Designing a minibinder for a nicotinamidase-related amidase

The target is a protein from Pseudomonadota annotated as an amidase related to nicotinamidase, and the sequence used may be just one domain of it.

Target sequence: MIELLKGFPSNVVAIACHGNVSRQDYDDVLIPAVEKALQSHDKVRMLYEVAPDFTGYDAGAAWEDFKTGMVHFTKWDRIAVITDIEWIAGAVKIFGVFLPSSVRVYPLAEAAQARLWITQAP

The starting design is a minibinder of 65 residues in three helices: SEEERKRLIRMLAELLVEMFELAGISDEEIYEVALDALEEAEENGEYAEEIVEIAKEVKRILENQ

Here is the predicted structure of the unmutated complex.
């Protein structure tokens, strides 16, 4: 499940992943939120929290939805990933080296620092 | 495991090439991104081996297209 987090500026797409994340979660929650932000802003930011109750992704369907969601990746100037899951943190740090975005990974204990950074003026 | 790690590396490299091409970024620019990542990996050690392997796989994919 993907929860859309409230209390962020309109150029920030903030979400939390809970339990199992499905193709429908991407199609119904994440992708529409990204498209809405891009209607009003040339550049957007992502805050992506992996909640403690996260169990995984639907493998086969999520790959195609991930690619669709990343079609606008050049329009993201900051990406904050909040997770205690080591393989996710590692994958994000590695993948982020190749992206034009500023990418940071925060432990759950430092979620406030992630929220500050993702809302900070350029 | 090492086999799972190698599969993830190949997946990430394929994803990177596909994403950049879908965004309209030329293969020459993608190649330069891979070269910059190799230089950065030499400068900073965290995940350097993984970054080098991904960058090499990106180059392999582009050379075989």
């Amino acid at each position: 499940m993907i929860e859309l987090l409230k209390g962020f500026p309109s150029n920030v797409v903030a979400i939390a992943c809970h339990g199992n994340v499905s193709r429908q979660d991407y199609d119904d929650v994440l992708i529409p939120a990204v498209e809405k932000a891009l209607q009003s802003h040339d550049k957007v930011r992502m805050l992506y929290e992996v909640a403690p109750d996260f169990t995984g992704y639907d493998a086969g369907a999520a790959w195609e939805d991930f690619k669709t969601g990343m079609v606008h990746f050049t329009k993201w100037d900051r990406i904050a990933v909040i997770t205690d899951i080591e393989w996710i943190a590692g994958a994000v740090k590695i993948f982020g080296v190749f992206l034009p975005s500023s990418v940071r990974v925060y432990p759950l204990a430092e979620a406030a620092q992630a929220r500050l950074w993702i809302t900070q003026a350029p | 495991s090492e086999e799972e790690r190698k599969r993830l590396i190949r997946m990430l490299a394929e994803l990177l090439v596909e994403m950049f091409e879908l965004a309209g970024i030329s293969d020459e620019e993608i190649y330069e991104v891979a070269l910059d990542a190799l230089e950065e990996a030499e400068e900073n050690g965290e995940y350097a081996e993984e970054i080098v392997e991904i960058a090499k796989e990106v180059k392999r994919i582009l050379e075989n297209q």

The site on the target is largely helical and hydrophobic. One stretch presents W63, F66, K67, M70 and F73, which face the binder's first helix. Another presents G90, K93, I94, F95, V97 and F98, which meet residues from all three binder helices and a loop. Every structure and outcome below is a model's prediction about the interface, and none is a measurement. Each mutant is made from and compared with the template, meaning the best design so far.

1. Problem: Binder L15, in the first helix, lies against target W63, F66, K67 and F95. What does L15Q do? Solution: The mutant ranks far lower, and the template stays. The model cannot place this binder reliably. Putting a polar amide among aromatic rings probably removes hydrophobic support that the starting interface cannot spare.

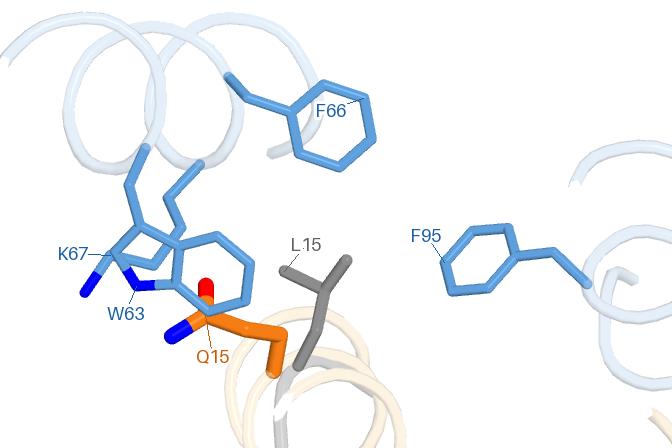
L15Q is overlaid on the earlier design's pose, with the old side chain in gray, the new one in orange, and target W63, F66, K67 and F95 in blue. In every panel, a dashed line is a polar contact in that particular model; the text counts only contacts that most of the models share.

2. Problem: Binder F20, also in the first helix, touches target F73. What happens if F20Y accompanies L15Q, which again replaces the leucine beside target W63 and F95? Solution: The pair ranks higher and becomes the template. Y20 keeps the F73 contact and adds a hydrogen bond to the backbone of target F98. Q15 meets target W63 and K67, while binder E18 loses its packing and salt bridge with K67. Only F20Y separates this mutant from the previous one, so the tyrosine accounts for the rescue, perhaps by anchoring the helix through its hydroxyl. Whether Q15 itself helps is unresolved.

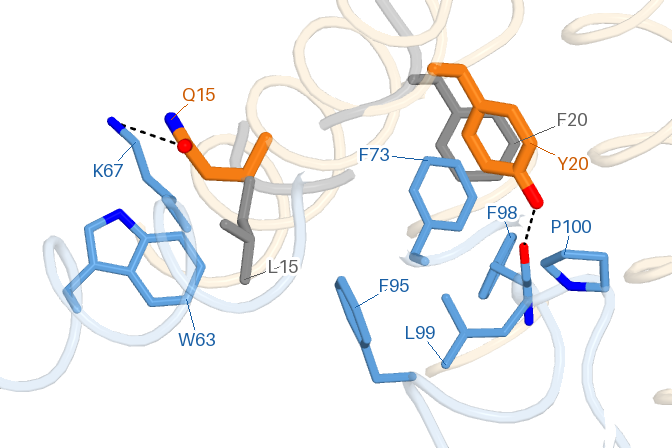
L15Q and F20Y are shown with target W63, K67, F73, F95 and F98.

3. Problem: Binder M19 reaches from the first helix toward target M70, F73 and F95. How does M19F fare? Solution: It is strongly disfavored by the calculation and is dropped. F19 keeps those partners and adds target K67, but binder I51 loses touch with target I94. A rigid ring may fit less well than flexible methionine, shifting the binder.

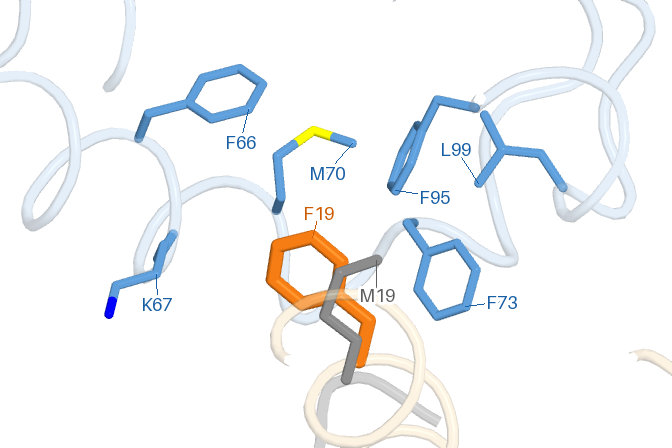
M19F is shown among target K67, M70, F73 and F95.

4. Problem: Binder M11 in the first helix grazes target W63, A37 in the second touches F98, and I51 in the third contacts I94, V97 and F98. What follows from M11F, A37G and I51L together? Solution: The combination is predicted to be very harmful and is not kept. F11 rests on W63 and L51 retains the isoleucine's partners, but G37 only brushes V97 and F98, and binder A55 loses F98. Looser packing around F98 may be responsible, though this mutant alone cannot divide the blame.

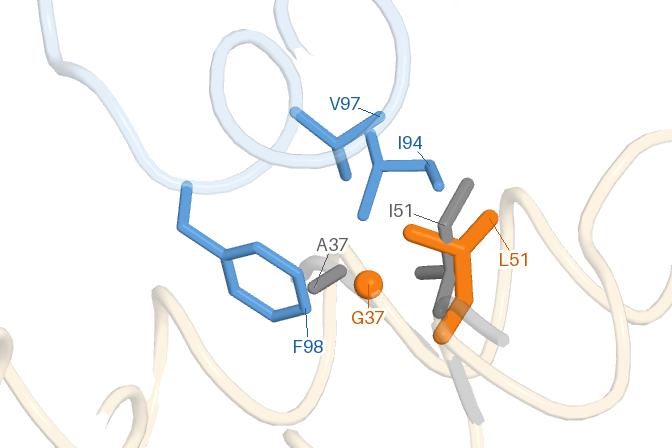
I51L and A37G appear beside target I94, V97 and F98.

5. Problem: In the binder's first helix, L12 touches target W63 and F95, and Q15 touches W63 and K67. Binder I51 meets target I94, V97 and F98. How do L12F, Q15L and I51A affect the ranking? Solution: The mutant ranks much lower, leaving the template unchanged. No dependable bound arrangement emerges. Crowding at position 12 or a gap at 51 is plausible, but the effects cannot be separated.

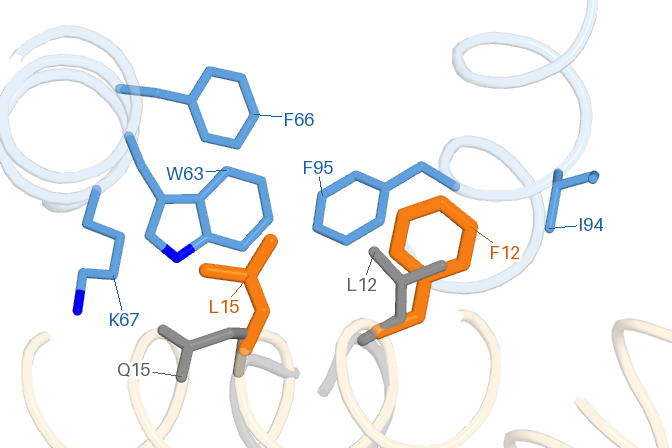
Q15L and L12F are shown with target W63, F66, K67, I94 and F95.

6. Problem: The methyl group of binder A37 sits by target F98. What does A37G do on its own? Solution: It is expected to reduce affinity, so alanine stays. G37 makes only glancing contact with target V97 and F98. The methyl probably fills a small space beside the ring, and glycine may also make the second helix less stable.

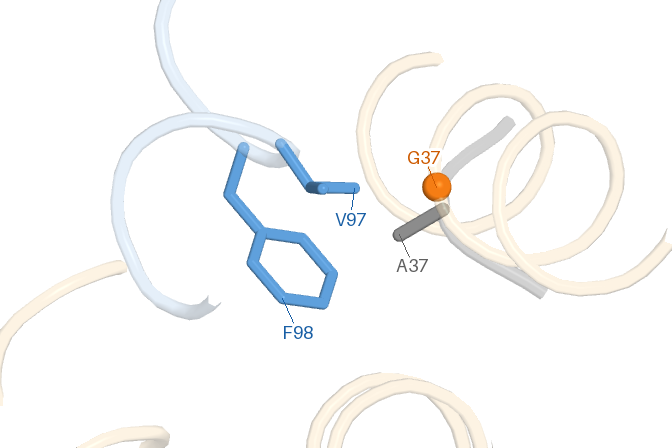
A37G appears next to target V97 and F98.

7. Problem: Binder L16, in the first helix, contacts target F95 and F98. Binder M19 meets target M70, F73 and F95, and I51 meets I94, V97 and F98. What comes of L16I, M19W and I51M? Solution: The calculation heavily disfavors the set, and it is discarded. The binder's position becomes uncertain, so no new contacts can be trusted. All three residues remain hydrophobic, which suggests that shape matters. A poor fit for tryptophan would agree with M19F, but it is not tested alone.

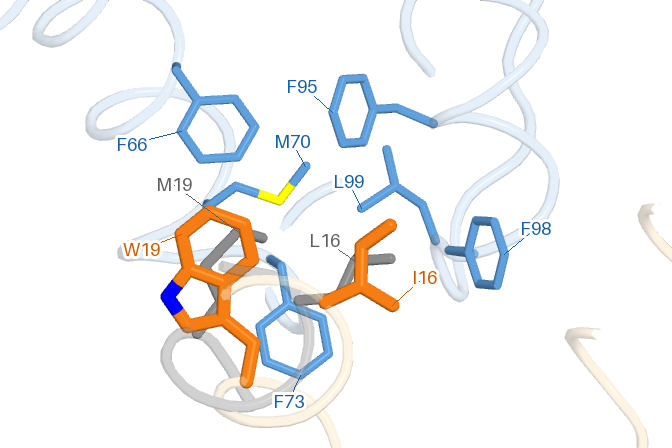
M19W and L16I are shown with target M70, F73, F95 and F98.

8. Problem: Binder M11 skims target W63, and binder A37 touches target F98. Where does the pair M11F and A37G rank? Solution: It ranks far below the template, which is retained. F11 settles against W63, while G37 hardly reaches V97 and F98. The drop exceeds that of A37G alone, suggesting that M11F adds harm, at least alongside glycine. The contacts do not explain why.

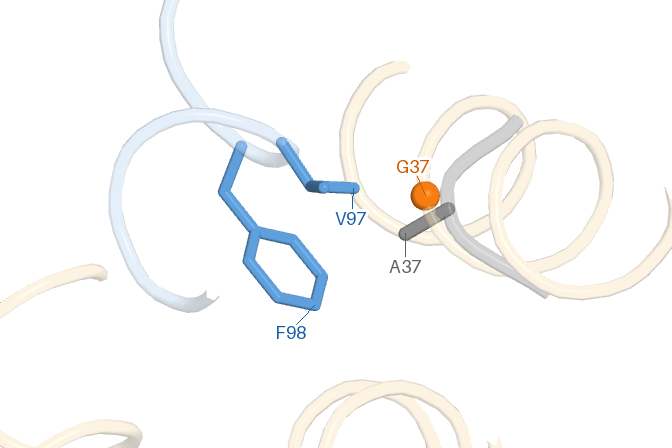
A37G is shown facing target V97 and F98.

9. Problem: Binder I51 lies against target I94, V97 and F98. What is the effect of I51L alone? Solution: The substitution is predicted to be harmful and is left behind. Leucine reaches the same target residues, yet binder A55, a helical turn away, loses F98. Moving the side chain's branch point seems to disturb the fit of a neighbor.

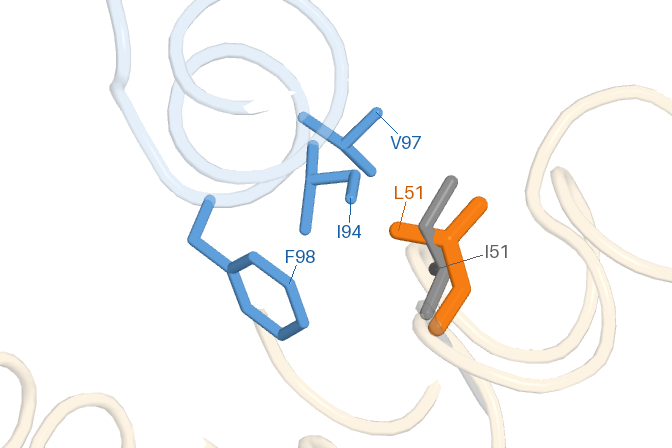
I51L appears with target I94, V97 and F98.

10. Problem: Binder Y20 touches target F73 and hydrogen bonds to the F98 backbone, while binder Y47, in a loop, covers target G90, K93 and I94. How do Y20W and Y47V fare? Solution: They are expected to reduce affinity sharply, and both tyrosines stay. The model finds no convincing complex. Tryptophan lacks the hydroxyl and valine has much less surface than a ring, so either or both could be responsible.

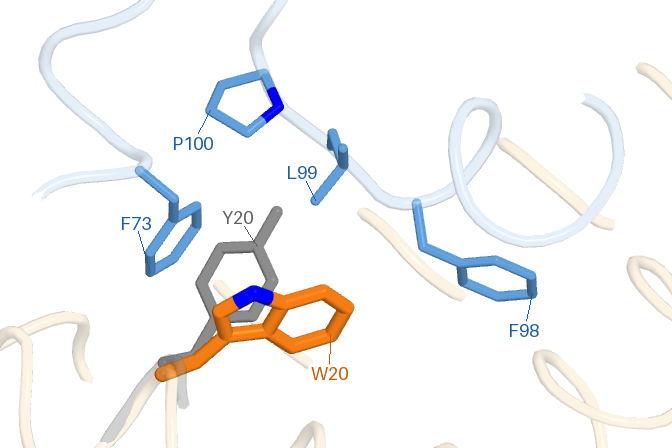
Y20W is overlaid on the earlier design's pose near target F73, F98, L99 and P100.

11. Problem: Binder A37 and I54, from the second and third helices, both touch target F98. What do A37K and I54V do? Solution: This mutant ranks lower and is not adopted. K37 contacts target V97 and F98 and hydrogen bonds to the V97 backbone, and V54 still meets F98. Binder M11, L12 and E18 gain contact with target W63, I94 and K67 respectively, while binder E40 loses V97. These gains do not account for the result. Partly burying a charge, or shortening residue 54, may outweigh them.

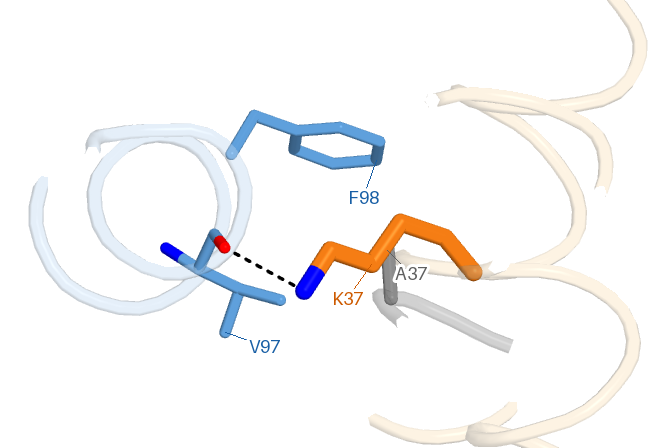
A37K is shown beside target V97 and F98.

12. Problem: Binder E46, in a loop, lies along target K93 and forms a salt bridge with it. What happens with E46S? Solution: The calculation disfavors it, so glutamate remains. S46 has no lasting contact with the target. Being short and neutral, serine presumably cannot replace either the reach or the charge pairing.

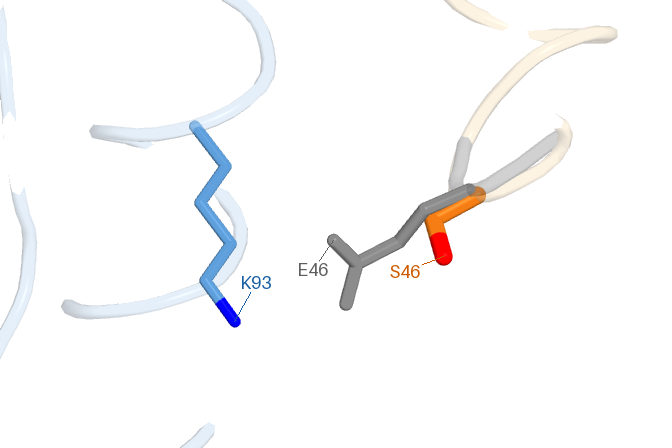
E46S is shown with target K93.

13. Problem: Binder I25, in the loop after the first helix, makes only light contact with target F73 and T74. How does I25F fare? Solution: It is expected to enhance affinity, and the mutant becomes the template. F25 rests against T74, and binder Q15 picks up target F66. The larger side chain probably spans a gap at the edge of the interface.

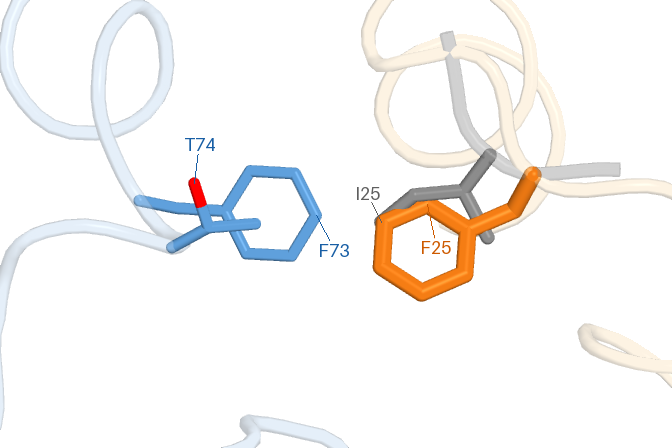
I25F appears beside target F73 and T74.

14. Problem: Binder Q15 now touches target W63 and F66, Y20 engages F73 and the F98 backbone, and A37 meets F98. What results from Q15W, Y20E and A37E? Solution: The mutant ranks far lower, and the template stands. No bound geometry is predicted with confidence. Carboxylates would probably be costly to bury against aromatic rings, and tryptophan may crowd position 15, but no single cause is isolated.

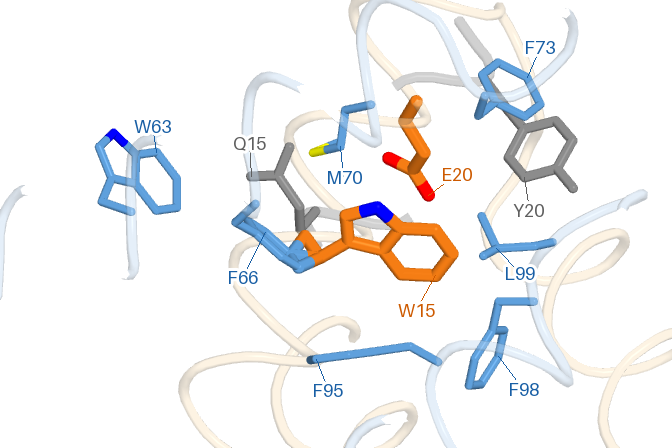
Q15W and Y20E are shown with target W63, F66, F73, F95 and F98.

15. Problem: Binder A23 in the first helix touches target F73, and A55 in the third touches F98. What do A23Y and A55R bring? Solution: Together they are predicted to be very harmful, and neither is kept. Y23 contacts target V71 and F73 and hydrogen bonds to the V71 backbone, while R55 finds no stable partner. Binder Q15 gains target F95 and binder E18 regains its salt bridge with K67, but binder L16, F25 and E40 lose target F95, T74 and V97 respectively. Bulk at one or both positions may push the binder into a poorer fit.

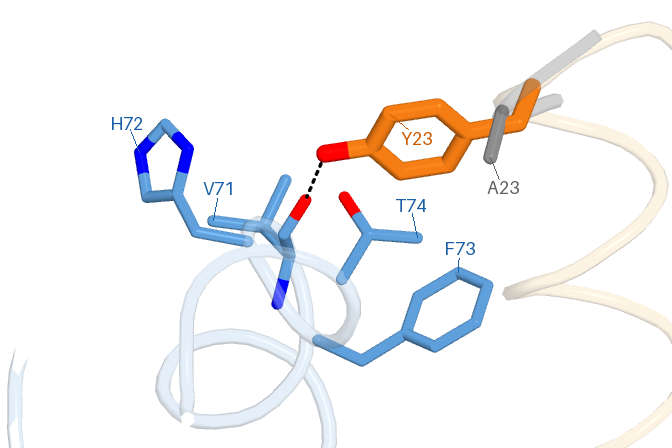
A23Y is shown with target V71, H72, F73 and T74.

16. Problem: Binder L12 touches target F95, whereas binder E4 in the first helix and V58 in the third have no persistent target contact. How do E4A, L12I and V58I fare? Solution: The set is favored by the calculation and becomes the template. I58 reaches target F98, I12 keeps F95, and A4 stays out of the interface. Binder Q15 trades target F66 for K67. Fuller enclosure of F98 is a plausible reason, although none of the three substitutions can be credited individually.

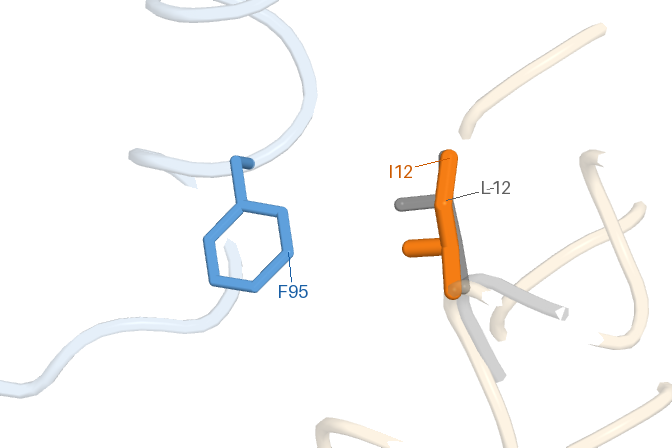
L12I appears next to target F95.

17. Problem: Binder E18, within the first helix, just brushes target K67, and binder A55 sits against target F98. What is the effect of E18P and A55L? Solution: The pair ranks much lower and is rejected. The model cannot settle on a placement for the binder. Proline may break the helix, and leucine may be too large for the space beside F98.

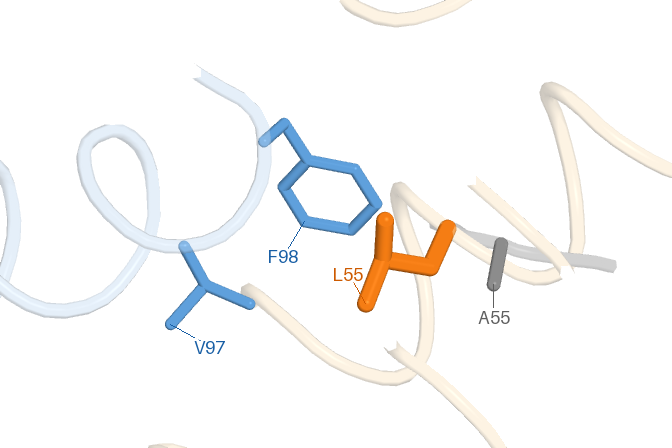
A55L is overlaid on the earlier design's pose beside target V97 and F98.

The best design overall is mutant 16, which carries E4A, L12I, L15Q, F20Y, I25F and V58I. It ranks far higher than the starting design, and its interface is predicted with confidence.

Final sequence: SEEARKRLIRMIAEQLVEMYELAGFSDEEIYEVALDALEEAEENGEYAEEIVEIAKEIKRILENQ

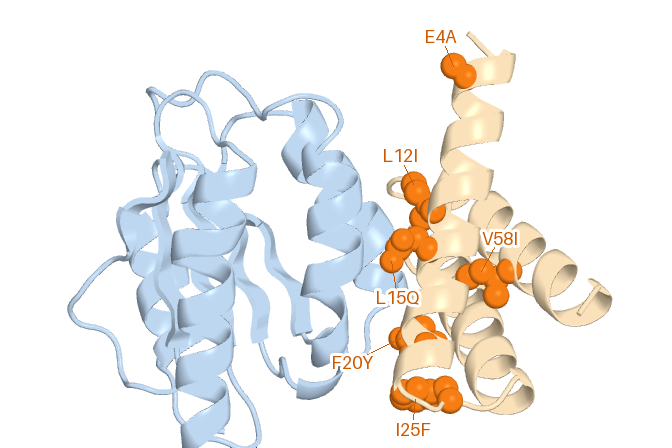
The whole final complex is shown with the target in pale blue, the binder in pale orange, and side chains that differ from the start as orange spheres.

The predictions favor a binder that surrounds target F98 with closely fitted aliphatic side chains, here L16, V33, A37, I51, I54, A55 and I58. Shape counts: alanine is preferred to glycine at 37, and isoleucine to leucine at 51. Near target F73, they favor a flexible methionine at binder position 19 and a tyrosine at 20 that can hydrogen bond to the F98 backbone. Binder Q15 is accepted beside target W63 when that tyrosine is present. In the loops, the preferred design has phenylalanine at 25 against target T74, glutamate at 46 paired with target K93, and tyrosine at 47 over target G90, K93 and I94.

The predictions argue against an aromatic ring at binder position 19 and against removing the charge at 46. With less certainty, since the evidence comes from combined substitutions, they also discourage phenylalanine at 11, bulk at 23 or 55, charges next to target F98, and proline in the first helix. Added contacts alone do not ensure a higher rank, so the changes to prefer are those that extend the interface while preserving the fit around F98.